Shaping a nanobody against an FAD/NAD(P)-binding protein

The target is an FAD/NAD(P)-binding domain-containing protein from the Patescibacteria group, and the sequence used here may cover just one domain of it.

Target sequence: MLDVAIIGAGAAGLTAALYAKLYQLETICIGDKIGGKLVTAPFIIDYPGIKGISGKDFISTLNAQLTELGVSVMENSVATIAVKEGASTSFTLTTTDQQTYEARAVLLCTGNPNKQSNSRTTRLAKQLNLADKQGLLIINENFMTSRPGIFAAGDCLIYPFSLEQLTTTVASAVQATAYIFEYVKGKHAPIMWGKAAIPRLFVERKSYVIPSGAAEGTCSTDS

The site spans a helix carrying the target's Ile59, Ser60, Asn63, Ala64, Thr67 and Glu68, a strand running from Val73 to Glu75, and nearby loops that include Lys33, Ile34, Gly70 and Asp97. The binder is a nanobody of 123 residues.

Starting design: QVQLQESGGGLVQAGGSLRLTCALSERTISKYSTGWFRQPPGKEREFVASLTGSSGIEHYTDSVKGRFTISRDNAENTLYLQMNSLKTEDTAVYYCAASRVLAAYRLEKYQYWGQGTQVTVSS

The predicted pose of the binder on its target:
Amino acid sequence: MLDVAIIGAGAAGLTAALYAKLYQLETICIGDKIGGKLVTAPFIIDYPGIKGISGKDFISTLNAQLTELGVSVMENSVATIAVKEGASTSFTLTTTDQQTYEARAVLLCTGNPNKQSNSRTTRLAKQLNLADKQGLLIINENFMTSRPGIFAAGDCLIYPFSLEQLTTTVASAVQATAYIFEYVKGKHAPIMWGKAAIPRLFVERKSYVIPSGAAEGTCSTDS
Amino acid sequence: QVQLQESGGGLVQAGGSLRLTCALSERTISKYSTGWFRQPPGKEREFVASLTGSSGIEHYTDSVKGRFTISRDNAENTLYLQMNSLKTEDTAVYYCAASRVLAAYRLEKYQYWGQGTQVTVSS
């Protein structure tokens, strides 16, 4: 039983996969194309803190982070999501090639439907009877859809939660993943900045070190 | 069960070129993380190059960057490694590998391996 299954492997899905692993959630990320549409972006200038980078290089770095942490990211298409009622609600995800996954929560990172009835967002929203406005998913303050246990992040979200910008896409994925942690674990997500013990995860729990660029996340004053 | 078969190895002079080929038994190579690894004489198996699923994002170890090119033919379910400007240090058994999950340069993430093909670069 996974803690969360993330549907979509664009910027939102990959960011959520990163944070889910940092929160030590049992996670899979399943999307049609690792990197999504960001792969074709020729030059990104509007991500604060990065002087300029191609979409391909942005995703290459993110892929390296995910593989370093051992996150399971798979290219596949989720065909159905069945709600399994019981003592607690869970979900069975079935791929188009008949692989099955069970999860306590689902995160939809399926992108803007662009008013297309055959978009992944529209298909899954209809199947799950999710509330939407013009195909964009309606969420509460916890990034939960109208169905308990199903969350959404990125460009599939209703305004103003999505501005179709890389920064808001990444931010919504981080926020949704923190609330998924609370939903599954029954407590607030760890604070990763400041005095949290999480910095030790990158040094003490990593199996290996990236050869160049030196790891900068280590706090020498925390021991 | 995915099966991988390398070919195209051999003896070549330093500065020469060689193209390695890896045939996959599965018909959807683009759904796999694929890569090339090598084992030099007396050393551990090491990363050479990888190709991310359908996005086609390439990774290279520093010592081969600019000299080697990974590519694939989705219709033929075939992975390639074009090796140019070969050096004696490139002498190794070359292995292709595949994974259903994102693997990049991480050897332990690769589930399926070929038998290997010998590349020998003479000075």
């Amino acid at each position: 039983m996974l803690d969360v299954a993330i549907i979509g492997a664009g910027a939102a899905g990959l960011t959520a996969a990163l944070y889910a692993k940092l929160y030590q959630l049992e996670t899979i990320c399943i999307g049609d194309k690792i990197g999504g549409k960001l792969v074709t972006a020729p030059f990104i200038i509007d991500y604060p803190g990065i002087k300029g980078i191609s979409g391909k290089d942005f995703i290459s770095t993110l892929n390296a982070q995910l593989t370093e942490l051992g996150v399971s990211v798979m290219e596949n298409s989720v065909a159905t999501i069945a709600v399994k009622e019981g003592a607690s609600t869970s979900f069975t995800l079935t791929t188009t090639d008949q692989q099955t996954y069970e999860a306590r929560a689902v995160l939809l990172c399926t992108g803007n439907p662009n008013k297309q009835s055959n978009s992944r967002t529209t298909r899954l929203a209809k199947q799950l009877n999710l509330a939407d406005k013009q195909g964009l998913l309606i969420i509460n303050e916890n990034f939960m859809t109208s169905r308990p246990g199903i969350f959404a992040a990125g460009d599939c979200l209703i305004y103003p939660f999505s501005l179709e910008q890389l920064t808001t896409t990444v931010a919504s994925a981080v926020q949704a993943t923190a609330y998924i942690f609370e939903y599954v674990k029954g407590k607030h997500a760890p604070i990763m900045w400041g005095k949290a013990a999480i910095p030790r995860l990158f040094v003490e729990r990593k199996s290996y070190v990236i050869p160049s660029g030196a790891a900068e996340g280590t706090c020498s004053t925390d021991s | 069960q995915v099966q991988l078969q390398e070919s195209g190895g051999g003896l070549v002079q330093a500065g020469g070129s060689l193209r390695l080929t890896c045939a996959l038994s599965e018909r959807t190579i683009s759904k796999y993380s694929t890569g090339w690894f090598r084992q030099p004489p007396g050393k551990e198996r090491e990363f050479v190059a990888s190709l991310t699923g359908s996005s086609g994002i390439e990774h290279y170890t520093d010592s081969v960057k600019g000299r080697f090119t990974i590519s694939r033919d989705n219709a033929e379910n075939t992975l390639y490694l074009q090796m140019n400007s070969l050096k004696t240090e490139d002498t190794a058994v070359y292995y292709c590998a595949a994974s259903r999950v994102l693997a990049a340069y991480r050897l332990e993430k690769y589930q399926y391996w070929g038998q290997g093909t010998q590349v020998t670069v003479s000075s």

Residues are numbered sequentially along each chain, not by an antibody scheme. All complexes here are computer models, so the binding outcomes drawn from them are predictions, not measurements.

At the start, the binder uses two of its three variable loops. CDR2 reaches the target's Ile34, Glu75 and the Ile59 end of the helix, while CDR3 lies along the strand and the rest of the helix. Each variant is made from the best design so far and compared with it.

The first variant makes the CDR2 change Gly53→Pro and ranks about the same. Glycine only grazes the target's Glu75, whereas the proline ring rests against both Glu75 and Ile34. Meanwhile the binder's Thr52 loses Ile34 and its Ser55 loses Lys33, so the gains and losses may cancel. The change is not kept.

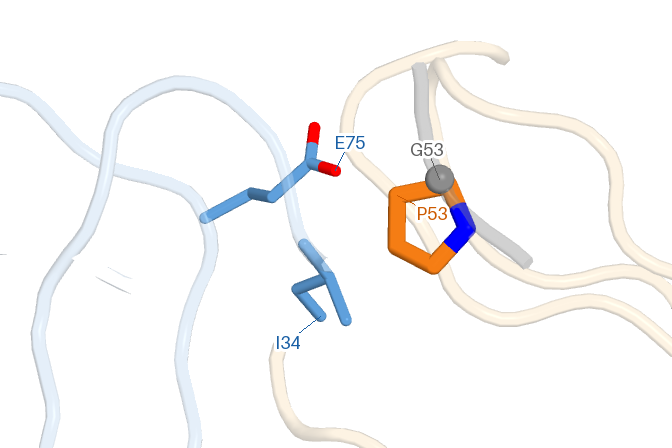
Gly53→Pro beside the target's Ile34 and Glu75, with the old side chain in gray, the new one in orange and target residues in blue. These views use one predicted model apiece and draw its polar contacts as dashes; the discussion ignores those that don't recur across predictions.

Ser33→Leu in CDR1, together with Ala104→Pro in CDR3, ranks far worse and is discarded. The binder's Ser33 has no lasting contact with the target, and its Ala104 sits against the target's Thr67. The variant cannot be placed reliably on the target. Proline restricts the backbone and could distort CDR3, but leucine could also disturb the loops from within.

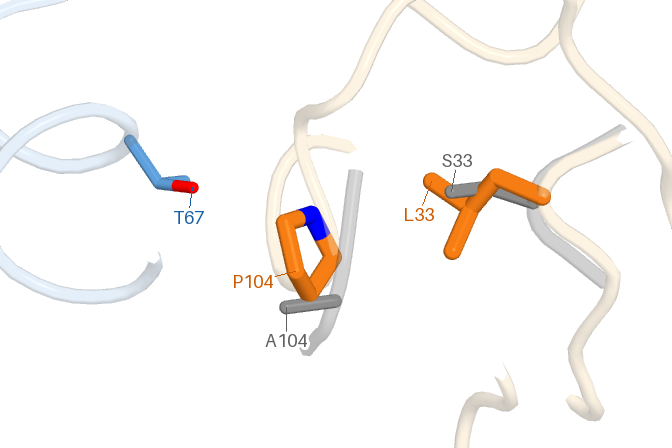
Ala104→Pro and Ser33→Leu, with the target's Thr67.

Pairing Ser30→Thr with Arg100→Ser gives a variant that ranks worse, so neither change stays. The binder's Ser30 hardly reaches the target. Its Arg100 lies against the target's Met74, hydrogen-bonds to the backbone of Glu75 and forms a salt bridge with Asp97. Serine has neither that reach nor that charge, making this change the likelier cause, though the pair does not isolate it and the model finds no dependable binding position.

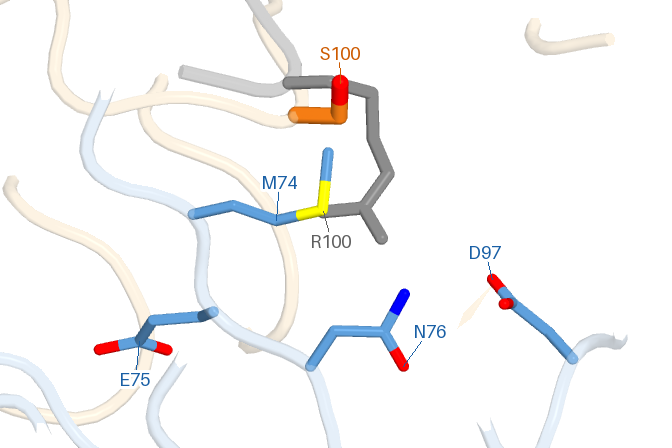
Arg100→Ser near the target's Met74, Glu75, Asn76 and Asp97.

With Lys109→Arg in CDR3, the design ranks better. Lysine only brushes the target's Gly70, but arginine settles against it and hydrogen-bonds to the backbone of Gly70 and Val71. The charge is unchanged, so the benefit probably comes from arginine's broad guanidinium group, which can reach several backbone oxygens at once. The binder also moves somewhat, bringing its Lys65 against the target's Glu216. This becomes the best design so far.

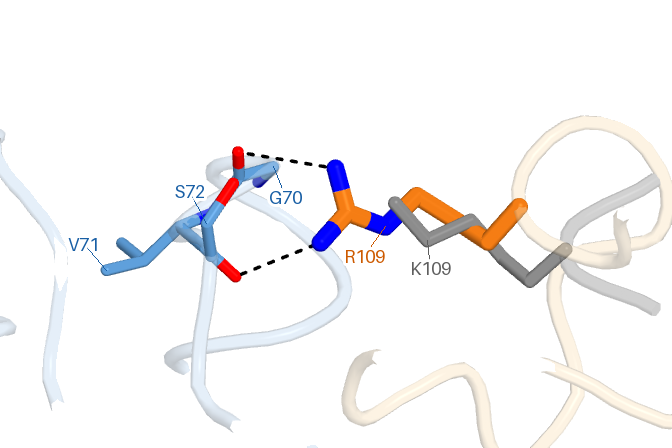
Lys109→Arg beside the target's Gly70, Val71 and Ser72.

Next comes Ser55→Tyr in CDR2, which ranks about level. Serine touches the target's Lys33 and Val39 and hydrogen-bonds to the backbone of Ile34. Tyrosine keeps the first two contacts, adds Gly36 and moves the hydrogen bond to that residue's backbone. However, the binder's Thr52 and Leu102 both lose touch with Ile34, which may offset the added surface. Serine stays.

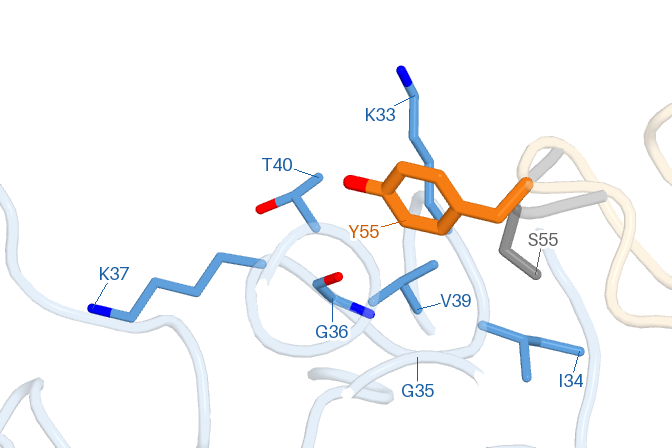
Ser55→Tyr by the target's Lys33 to Lys37, Val39 and Thr40.

Arg106→His in CDR3 also leaves the ranking essentially unchanged. Both side chains lie against the target's Thr67 and Glu68. Histidine gives up a hydrogen bond to the Glu68 backbone, but it also removes a positive charge from near the target's Arg205. The binder shifts, and its Arg109 loses the bond to Gly70. Less repulsion may balance weaker hydrogen bonding, and the change is set aside.

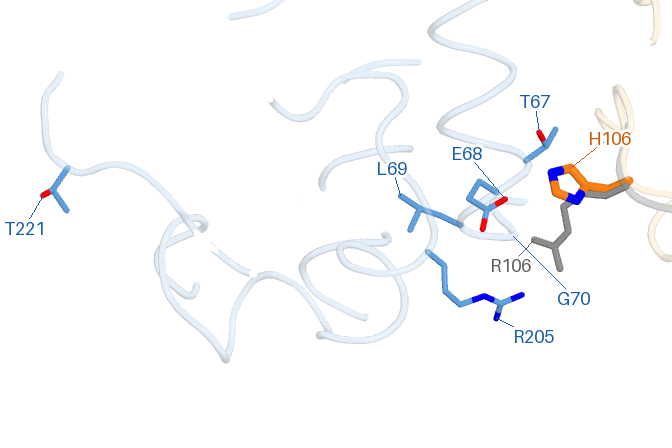
Arg106→His with the target's Thr67 to Gly70, Arg205 and Thr221.

A variant with two CDR3 changes, Ala103→Thr and Tyr105→Asp, ranks worse. Position 103 only skims the target's Thr67 with either side chain. In the best design so far, the binder's Tyr105 touches the target's Cys219 and hydrogen-bonds to Ser220, while aspartate holds no stable contact. The binder moves, and again Arg109 lets go of Gly70. Losing the aromatic ring is a plausible cause, but threonine may contribute. Both changes are dropped.

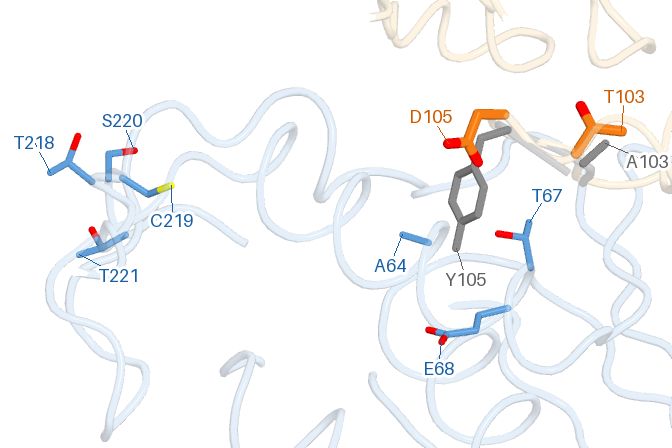
Tyr105→Asp and Ala103→Thr, with the target's Ala64, Thr67, Glu68 and Thr218 to Thr221.

After the single CDR2 change Ser54→Phe, the design ranks far worse. The binder's Ser54 is tied to the target's Glu75 by two hydrogen bonds, one involving backbone. Phenylalanine has no hydroxyl to offer and puts a large nonpolar ring among charged residues. No trustworthy complex emerges, so lost bonding and crowding are both inferences. Serine is retained.

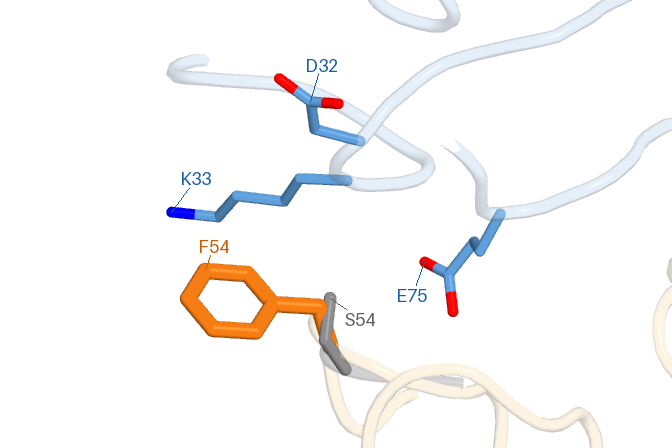
Ser54→Phe near the target's Asp32, Lys33 and Glu75.

Ile57→Thr, also in CDR2, ranks far worse and is rejected. Isoleucine rests against Ile59 and Ser60 on the target's helix. Threonine is similarly branched but smaller and polar, and with it the binder has no well-defined place on the target. This suggests that a modest nonpolar contact matters a good deal here.

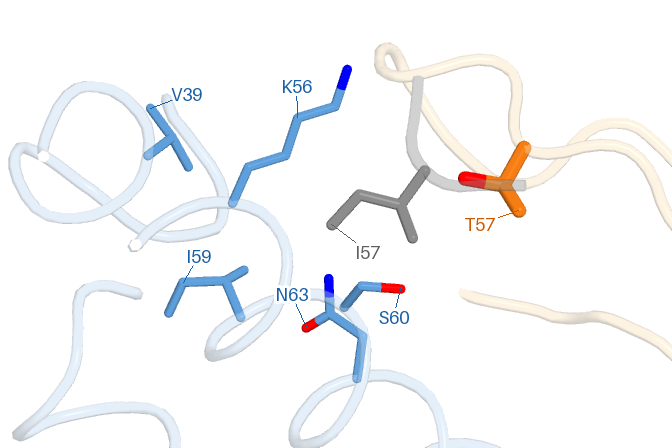
Ile57→Thr with the target's Val39, Lys56, Ile59, Ser60 and Asn63.

The combination of Ile57→Val and Arg106→Tyr ranks worse. Valine still meets the target's Ile59 and Ser60, consistent with a preference for a nonpolar side chain, though it is one carbon smaller. Tyrosine still meets Thr67 and Glu68 but lacks arginine's backbone hydrogen bond. Histidine lost that bond without a net cost, so the contacts do not clearly explain the decline. Neither change is carried forward.

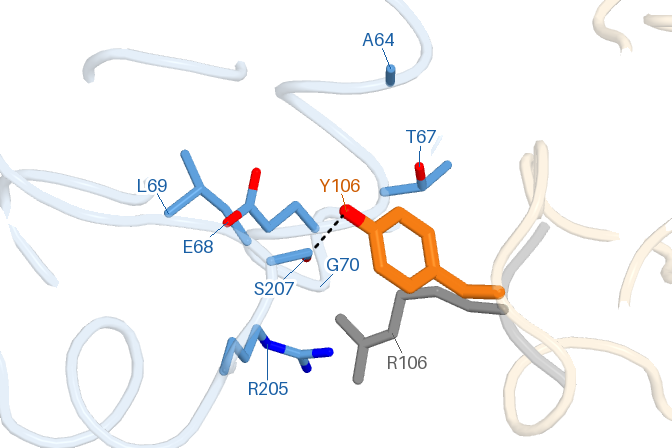
Arg106→Tyr with the target's Ala64, Thr67 to Gly70, Arg205 and Ser207.

Ser54→Trp with Ile57→Glu ranks far worse, and the pair is discarded. The model cannot settle on an arrangement for the complex. Tryptophan removes the hydroxyl that bonds to the target's Glu75, and glutamate puts a charge where isoleucine met Ile59. Either could be enough, given the earlier single changes at these positions.

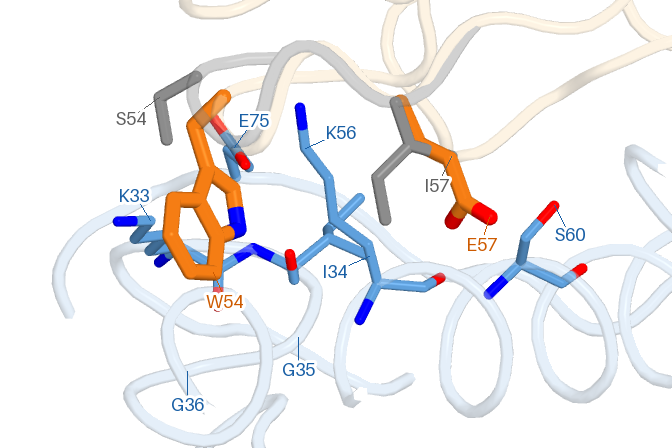
Ser54→Trp and Ile57→Glu laid onto the earlier design's pose, near the target's Lys33, Ile34, Lys56, Ser60 and Glu75.

Ala104→Leu in CDR3 ranks better. Alanine touches the target's Thr67, while the longer leucine reaches along the helix to Asn63 and Ala64. The small Ala64 probably leaves room that leucine can fill, without the backbone restriction that proline imposes. The contact between the binder's Lys65 and the target's Glu216 disappears, suggesting it is dispensable. Leu104 joins Arg109 in the best design so far.

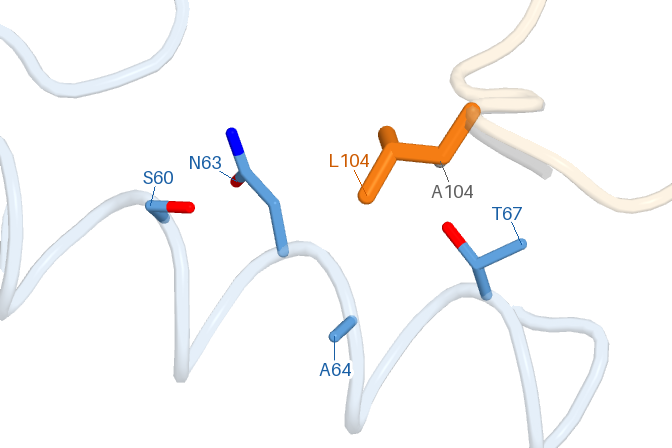
Ala104→Leu against the target's Ser60, Asn63, Ala64 and Thr67.

Exchanging two CDR3 residues, through Arg100→Leu and Leu102→Arg, ranks far worse. The binder's Leu102 sits among the target's Ile34, Asn63, Leu66 and Val73, and its backbone hydrogen-bonds to that of Val73. The exchange would push a charge into this largely nonpolar pocket and remove the salt bridge from Arg100 to the target's Asp97. No reliable complex is obtained, and the two effects cannot be separated. Both original residues stay.

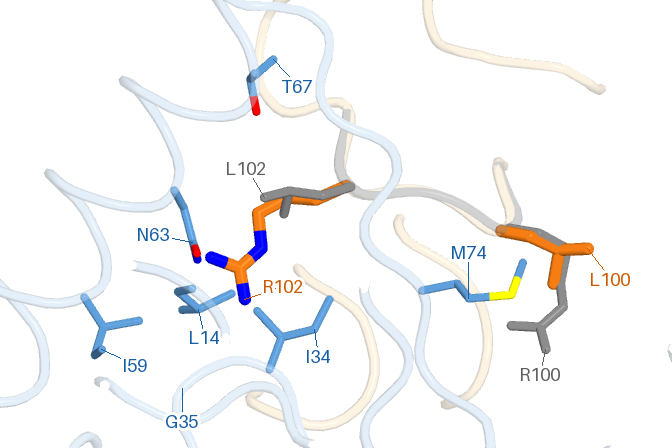
Leu102→Arg and Arg100→Leu laid onto the earlier design's pose, near the target's Leu14, Ile34, Ile59, Asn63, Thr67 and Met74.

For Ser30→Arg in CDR1, the ranking is about the same. Like serine, arginine makes only marginal contact with the target's Glu75, and no salt bridge forms. An opposite charge seems to offer little this far out on the rim, and the change is not adopted.

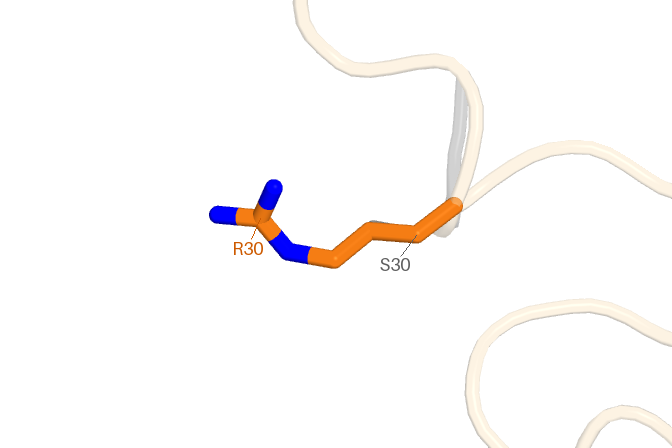
Ser30→Arg, with no target residue close enough to be drawn.

Gly53→Pro and Ser55→Tyr, now made together, rank better. Proline again rests against the target's Ile34 and Glu75. Tyrosine covers Lys33, Gly36 and Val39, hydrogen-bonds to the Gly36 backbone, and this time also touches Ile34. The binder's Ser54 gains Lys33, while its Thr52 loses Ile34 and its Ile57 loses Ile59.

Neither change improved the ranking alone. Proline may hold the loop in a shape that seats the tyrosine better, although the earlier variants also lacked Leu104, so cooperation between the two is not proven. Both enter the best design so far.

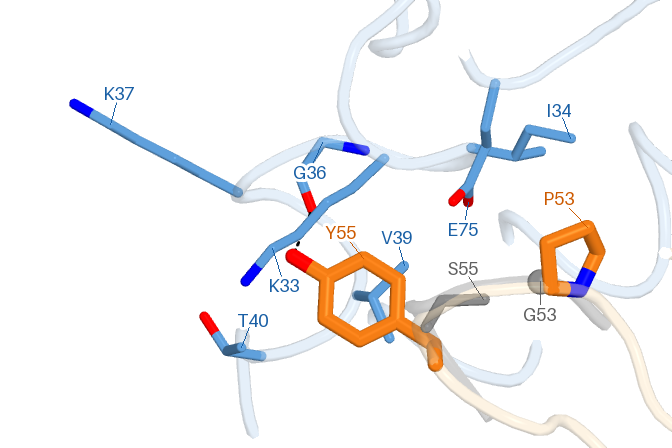
Ser55→Tyr and Gly53→Pro with the target's Lys33, Ile34, Gly36, Val39 and Glu75.

The CDR3 change Ala103→Leu ranks worse and is not kept. Leucine comes no closer to a firm contact with the target's Thr67 than alanine does. The losses appear elsewhere: the binder's Arg106 gives up a salt bridge it has by now with Glu68, and its Arg109 loses contact with Gly70 and the bond to Val71. Extra bulk here may disturb the loop, which would also fit the earlier variant containing Thr103.

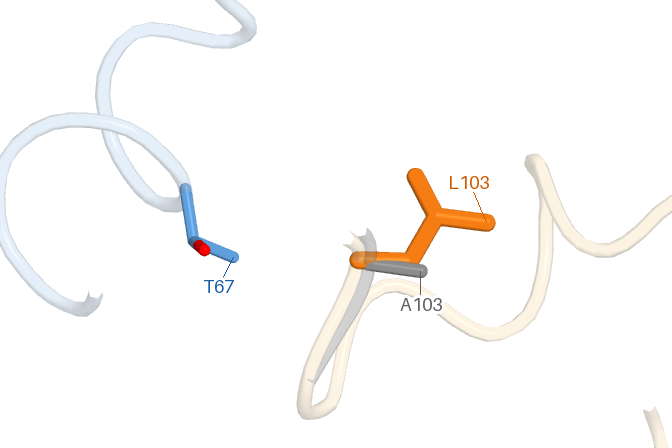
Ala103→Leu near the target's Thr67.

The best design overall carries Gly53→Pro, Ser55→Tyr, Ala104→Leu and Lys109→Arg. It ranks far better than the starting design, and its interface is predicted with confidence.

Final design: QVQLQESGGGLVQAGGSLRLTCALSERTISKYSTGWFRQPPGKEREFVASLTPSYGIEHYTDSVKGRFTISRDNAENTLYLQMNSLKTEDTAVYYCAASRVLALYRLERYQYWGQGTQVTVSS

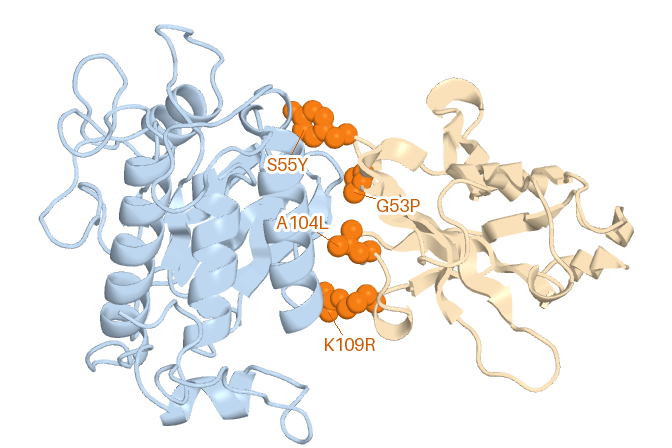
The whole final complex, with the target in pale blue, the binder in pale orange and side chains that differ from the start as orange spheres.

In CDR2, the predictions favor a small hydrogen-bonding serine at 54 for the target's Glu75, flanked by proline at 53 and tyrosine at 55, which together cover the Lys33 to Val39 stretch. They also favor the nonpolar isoleucine at 57, which ends up against the target's Lys56.

In CDR3, they favor arginine at 100 for the target's Asp97, leucine at 102 for the pocket by Ile34 and Val73, leucine at 104 along the helix, and arginine at 109 for the backbone of Gly70 and Val71. The binder's Tyr105 and Arg106 both engage Glu68 in the final model, though histidine was tolerated at 106. The support for positions 100, 102 and 105 rests on contacts and paired changes, so it is less direct.

The predictions argue against large aromatic residues at 54, polar or charged ones at 57, and added bulk at 103. Less certainly, they disfavor giving up the charge at 100, burying one at 102, or placing proline at 104 or aspartate at 105.